The target is Phage associated protein from Neisseria weaveri.

Target sequence: MGFFDEATEYLKQMFDSANNTDDPGYLKPLAYMGMIYGLVDDAGYVIERLKRMESLEPNYQDDLERIYLLLKDTEVSQSAMVQAILAAKKLLAEKGLQIPTYSFGYSVEYDIFIELKMLCFETDVERLAEADESLSRLLVDMEESVDKNLINFNISCRPYNPSYGIGS

Starting binder sequence: MKKITEEEALEKMYEVFEAVVNDADEDEIDELIEEMVEAAKNKPRLLFNYLNLVELMKEAGDEDAEKLLNTYKRIVDLLKEREQ

Predicted starting complex, target first:
């Protein structure tokens, strides 16, 4: 099938085993990886465990837990999130876009929305805008065929900025 | 109740972008904003399409991105007013 399908299945197996450890050094990266692969319920459970252990950093806790709670309020299914993110990764790979990392975020100022930014080694605005339009069409189709609650979730393609967090 | 296609909604968005970037007459921009508001009510994901493009322009250092973001705020404010 593809590299992304195998990674998703491996990650699901890691969540199945997550109850065997209380190590924050393992659980924190697991929760983050789960979120960026769409395993939002599995990641949410780990986030709750980390909160009870008081192992979440203030800023990390605010962002990741907040995103999980917002997604839960939308009632989008974990299966739909997994499918949408997997389809988006495949679409970008078919366009030849390399994605070294991801950024999950949300906005409350302009309407609450939740966004996964796929940070690409591409800086050409026209190419990135074309990819964003293709992602939008994909998500509209999946709203119809998979879960209408995906309307509350955006996936976008952005240039990877090595100075992320500095002057951006 | 108007139904529009995804492509028709995107055309409304691009009309707003072009008018704002080219400093069109205020009455023209206001009319296009009204059309954008109606398009976004029909196709809510249009708001994501708008922000996606503005964010890309911002990352590229395009000075028009801030004007477009201010226009976005007007569109959202109008949408919120009309929810009541």
């Amino acid at each position: 099938m593809g590299f992304f399908d195998e990674a998703t299945e491996y990650l699901k197996q890691m969540f199945d085993s997550a109850n065997n450890t209380d190590d924050p050094g393992y659980l924190k990266p697991l929760a983050y990886m789960g979120m960026i692969y769409g395993l939002v319920d599995d990641a949410g459970y780990v986030i709750e465990r980390l909160k009870r252990m008081e192992s979440l950093e203030p800023n990390y806790q605010d962002d990741l837990e907040r995103i999980y709670l917002l997604l839960k309020d939308t009632e989008v299914s974990q299966s739909a999130m997994v499918q949408a993110i997997l389809a988006a990764k495949k679409l970008l790979a078919e366009k030849g876009l390399q994605i070294p990392t991801y950024s999950f975020g949300y906005s409350v100022e302009y309407d609450i929305f939740i966004e996964l930014k796929m940070l690409c080694f591409e800086t050409d605005v026209e190419r990135l805008a074309e990819a964003d339009e293709s992602l939008s069409r994909l998500l509209v189709d999946m709203e119809e065929s998979v879960d209408k609650n995906l309307i509350n979730f955006n996936i976008s393609c952005r240039p990877y900025n090595p100075s992320y967090g500095i002057g951006s | 109740m108007k139904k529009i296609t995804e492509e028709e909604a995107l055309e409304k968005m691009y009309e707003v972008f072009e008018a704002v970037v080219n400093d069109a007459d205020e009455d023209e921009i206001d009319e296009l904003i009204e059309e954008m508001v109606e398009a976004a009510k029909n196709k809510p994901r249009l708001l994501f399409n708008y922000l996606n493009l503005v964010e890309l322009m911002k990352e590229a250092g395009d000075e028009d991105a801030e004007k477009l973001l201010n226009t976005y705020k007007r569109i959202v404010d109008l949408l919120k007013e009309r929810e009541q």

All structures and binding outcomes described here are computed predictions, not measurements.

## Mutant 1: E7Y+V76L

Predicted binding deteriorates sharply after E7Y+V76L. In the starting design, binder E7 on helix 1 forms a salt bridge with target R137, while V76 on helix 4 grazes target Y110 and D111. Tyrosine cannot keep that charge pair, but the mutant has no reliable modelled placement, so neither substitution can be singled out. The starting design is retained.

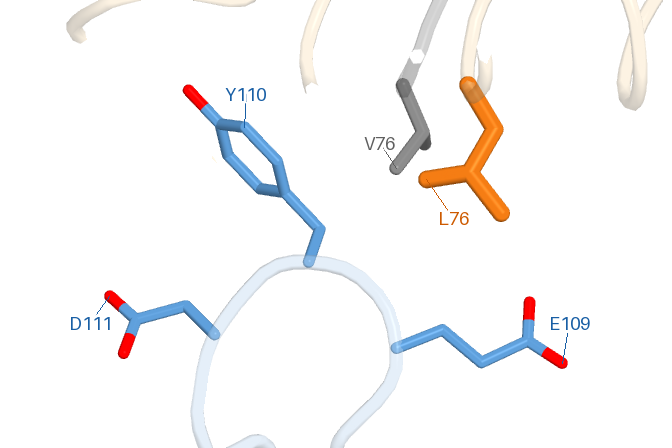
V76L near target E109, Y110 and D111, with the old side chain in gray, the new one in orange and target residues in blue. These views use one predicted model apiece and draw its polar contacts as dashes; the description keeps to bonds found in a majority of the models.

## Mutant 2: Y14V+R45Y

With Y14V+R45Y, affinity is predicted to decrease greatly. Binder Y14 originally hydrogen-bonds to target E133. Binder R45, on helix 3, forms a salt bridge with target E143 and hydrogen bonds to the backbone of L150 and F153. Valine lacks the hydroxyl and tyrosine lacks the charged guanidinium, which may explain why no dependable complex emerges. Both substitutions are dropped.

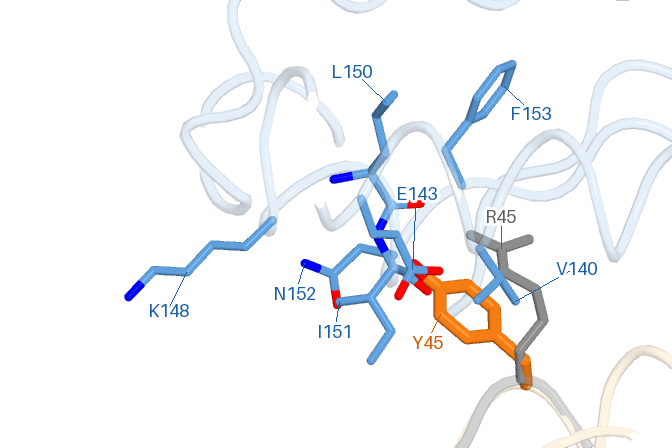
R45Y, overlaid on the earlier design's pose, near target E143, L150 and F153.

## Mutant 3: E6I+L51K

With E6I+L51K, the modelled association improves greatly. On helix 1, binder E6 rests against target V140 alone, whereas I6 also reaches S136 and R137. On helix 3, L51K exchanges contact with target F113 for a salt bridge to E109. A nonpolar group beside valine and a positive charge beside glutamate are both plausible gains, though their shares are unresolved. This becomes the best design so far.

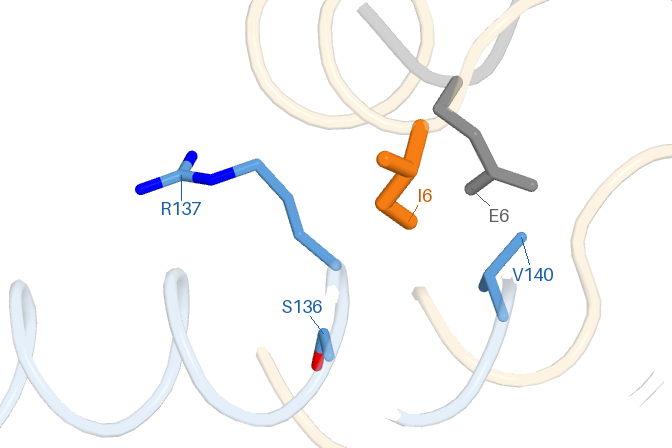
E6I beside target S136, R137 and V140.

## Mutant 4: K43R+N49S

Should the binder carry K43R+N49S, its predicted affinity falls. Binder loop residue K43 only brushes target V140, and R43 gains a salt bridge to target E144. On helix 3, the shorter S49 keeps the hydrogen bond to target S136 but loses the one to the D132 backbone. That loss may outweigh the new charge pair, and the mutant is set aside.

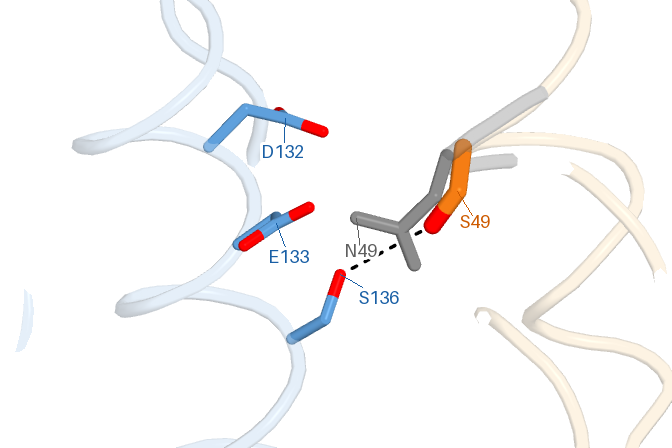
N49S beside target D132, E133 and S136.

## Mutant 5: E7Q+R45N

E7Q+R45N is expected to lower affinity severely. Neutral amides replace the binder charges that pair with target R137 and E143, and asparagine is probably too short to span the hydrogen-bond partners of R45. The mutant cannot be placed on the target with confidence and is not kept.

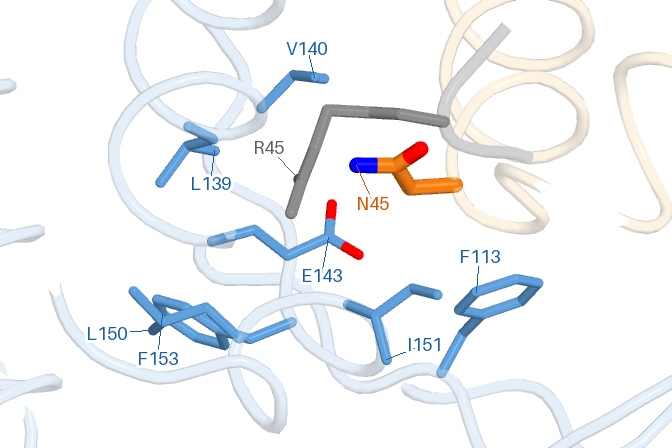
R45N among target L139, E143, L150 and F153.

## Mutant 6: R45I+V76K

R45I+V76K pushes computed binding far downward. Isoleucine offers none of the polar interactions of binder R45, and lysine introduces a charge where binder V76 lies against target Y110. The new contacts are uncertain, but repeated losses involving R45 suggest that it is an anchor. The best design so far is unchanged.

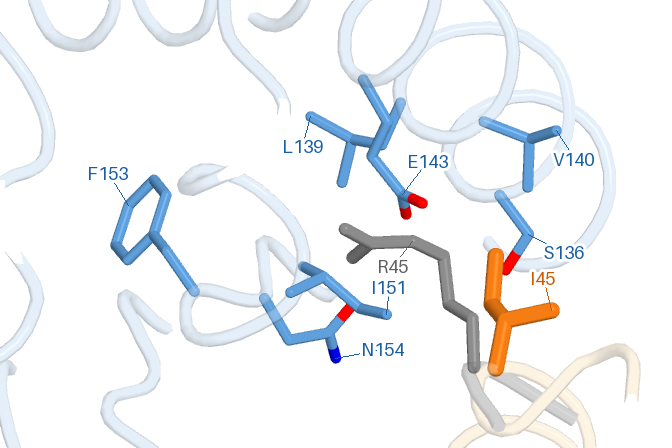
R45I, overlaid on the earlier design's pose, near target L139, E143, F153 and N154.

## Mutant 7: N49A+E55Y

Predicted binding deteriorates after N49A+E55Y. Binder A49 cannot make the hydrogen bonds of N49 to target S136 and the D132 backbone. Further along helix 3, Y55 leans on target R158 where E55 forms a salt bridge, and binder E59 also loses its bridge to R158. Either set of polar losses could be responsible, and neither substitution is kept.

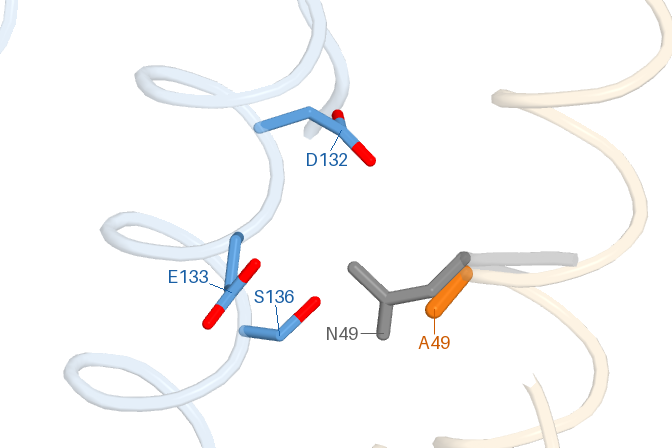
N49A beside target D132, E133 and S136.

## Mutant 8: L10K+E15Q

With L10K+E15Q, affinity is predicted to decrease steeply. On helix 1, K10 keeps the contact of L10 with target E133 and adds a salt bridge, while binder position 15 has no stable target contact in either form. Binder I6, Y14 and N49 each lose an interaction, so lysine may unsettle the surrounding fit despite its complementary charge. The mutant is discarded.

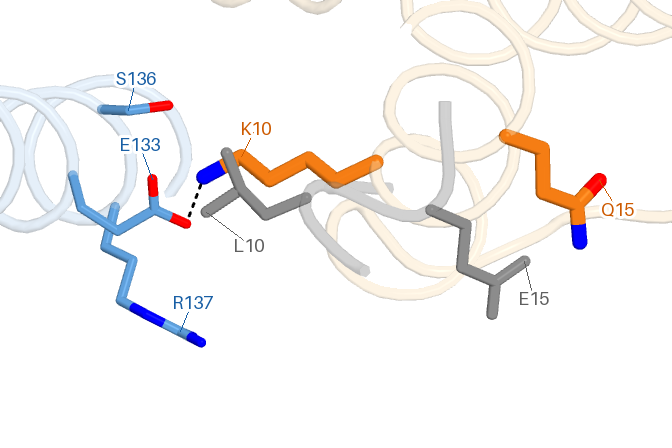
L10K+E15Q with target E133, S136 and R137.

## Mutant 9: E55Y+A60R

With E55Y+A60R, the modelled association seems to hold. Binder Y55 again lies against target R158, and the salt bridges from positions 55 and 59 disappear. On the same helix, R60 makes fuller contact with target V125 than A60 does. This hints that N49A drives the decline in mutant 7, although R60 could be compensating here. Mutant 3 remains the best design so far.

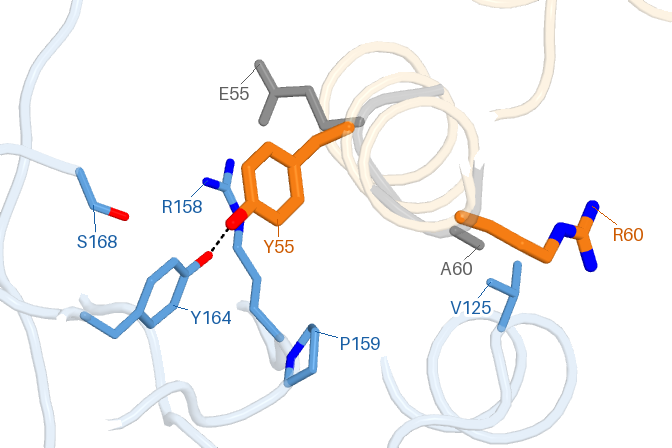
E55Y+A60R with target V125, R158 and P159.

## Mutant 10: I6N+R45N

Should the binder carry I6N+R45N, its predicted affinity falls drastically. A polar amide replaces binder I6 beside target V140, and position 45 again loses the reach and charge that suit target E143. No trustworthy binding arrangement results, and the pair is rejected.

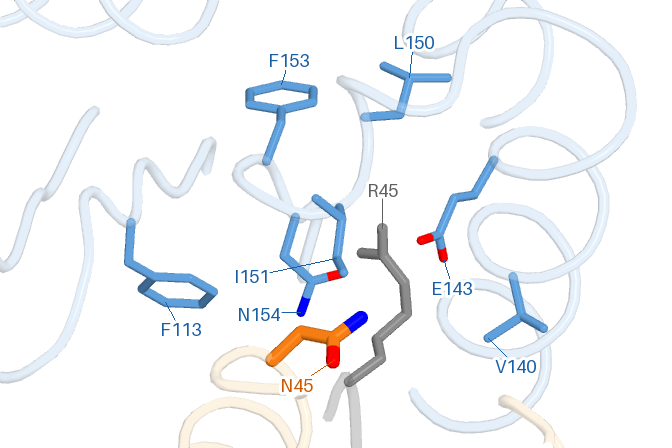
R45N near target V140, E143, L150, F153 and N154.

## Mutant 11: K51Y+E83N

K51Y+E83N is expected to leave affinity about the same. Binder Y51 gives up the salt bridge to target E109 for contact with the ring of F113. On helix 4, N83 removes a negative charge near target D111 but makes no lasting contact. Gains and losses may cancel, and the substitutions are not carried forward.

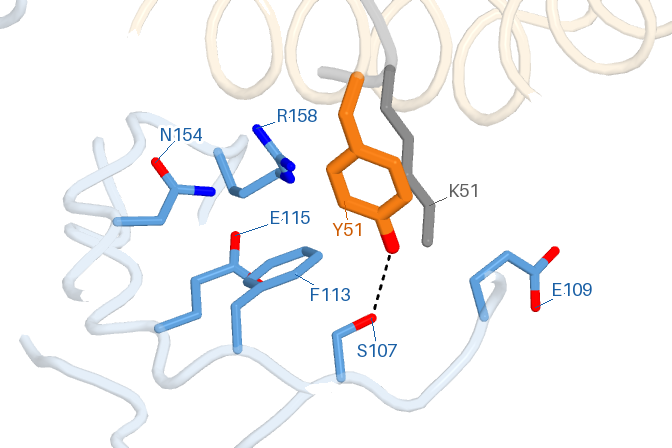
K51Y near target E109, F113 and E115.

## Mutant 12: K43Y+N49H

K43Y+N49H pushes predicted binding upward. Binder Y43 settles against target V140, which K43 hardly reaches. Binder H49 gives up the bond to target S136 but hydrogen-bonds to D132 and lies against D132 and E133. Both rings plausibly fill the interface better, with histidine retaining polar bonding, though neither is tested alone. This becomes the best design so far.

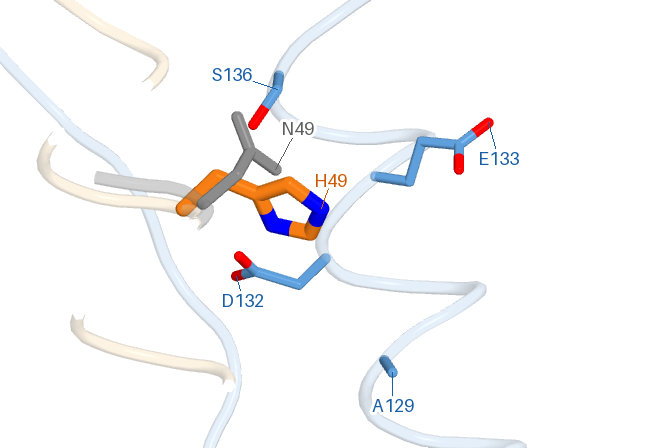
N49H among target A129, D132, E133 and S136.

## Mutant 13: L10T+P44Y

Computed binding deteriorates heavily after L10T+P44Y. The smaller binder T10 still meets target E133 but no longer R137. At the start of helix 3, P44 sits against target I151, whereas Y44 finds no steady partner. Lost packing at either site may account for the drop, and both substitutions are abandoned.

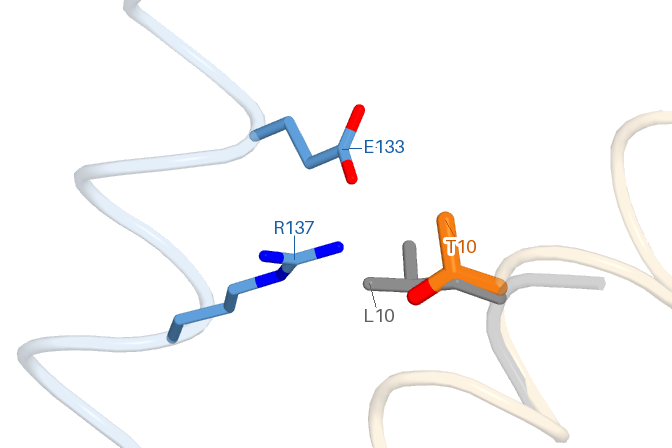
L10T beside target E133 and R137.

## Mutant 14: L56A+A60G

With L56A+A60G, affinity is predicted to decrease greatly. Binder L56 on helix 3 fits against target L128 and P159, while A56 merely skims V125. Binder G60 loses the faint contact of A60 with target V125. Trimming leucine probably leaves a hydrophobic patch uncovered, and glycine may weaken the helix. Mutant 12 is retained.

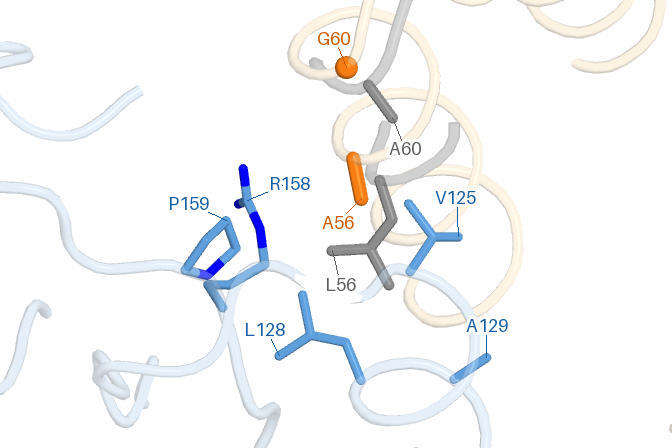
L56A+A60G with target V125, L128 and P159.

## Mutant 15: E7Q+R45V

With E7Q+R45V, the modelled association seems to deteriorate. Binder Q7 holds target R137 by a hydrogen bond instead of a salt bridge. Binder V45 touches target S136 but lacks the bonds of R45 to E143, L150, F153 and N154. The decline is milder than in earlier R45 mutants, perhaps because binder Y43 and H49 now help hold the complex. The mutant is not kept.

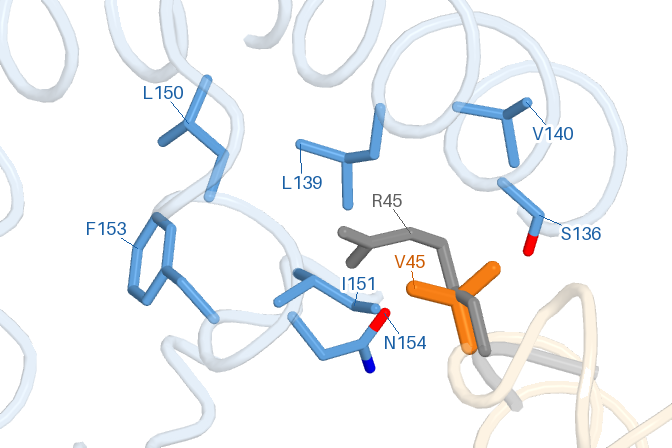
R45V near target S136, L139, L150 and F153.

## Mutant 16: F48N+L53I

Should the binder carry F48N+L53I, its predicted affinity rises. On helix 3, N48 keeps the contacts of F48 with target F113 and N154 but not those with S107 and E115. Binder I53 meets target A129, as L53 does. The contacts do not explain the gain. Both substitutions are carried forward.

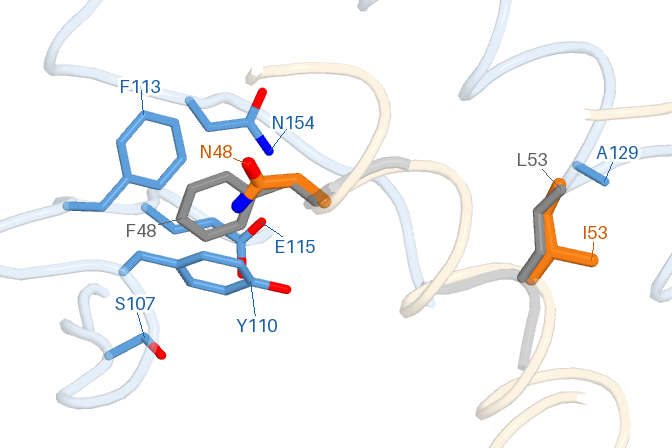
F48N+L53I with target S107, F113, E115, A129 and N154.

## The resulting design

Mutant 16 is the best overall. It carries E6I+K43Y+F48N+N49H+L51K+L53I, has a confidently modelled interface, and is predicted to bind far better than the starting design.

Final binder sequence: MKKITIEEALEKMYEVFEAVVNDADEDEIDELIEEMVEAAKNYPRLLNHYKNIVELMKEAGDEDAEKLLNTYKRIVDLLKEREQ

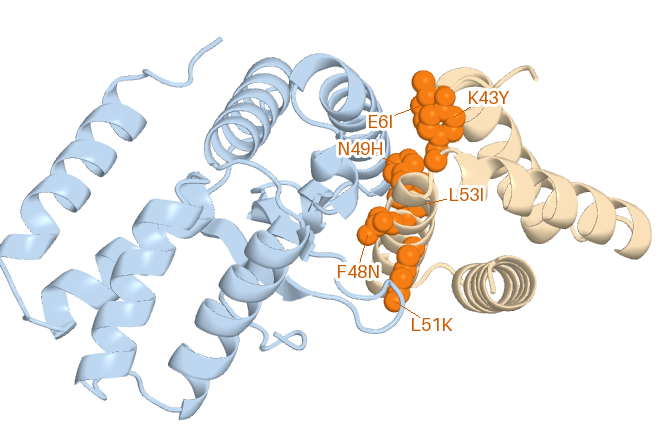
The whole final complex, with the target in pale blue, the binder in pale orange and side chains that differ from the start as orange spheres.

## What the predictions favor

The predictions favor an interface carried by binder helix 3 and supported by helix 1. Position 45 calls for arginine, which reaches both target E143 and the backbone of L150 and F153. Other favored charges are binder E7 opposite target R137 and binder K51 opposite target E109. Binder E55 and E59 pair with target R158, although tyrosine at 51 or 55 is tolerated in some combinations.

The better designs place binder I6 and Y43 against target V140, binder L10 along target E133 and R137, and binder L56 over target L128 and P159. At position 49 they have a side chain able to hydrogen-bond to target D132, with histidine in the best of them. Binder N48 and I53 are favored together. Because every substitution is tested in a pair, these individual preferences remain inferences.

The predictions argue against replacing binder R45, shrinking positions 49 or 56, putting a polar or charged residue at 10, or exchanging P44 for tyrosine. An added salt bridge does not ensure better predicted binding when other contacts are lost.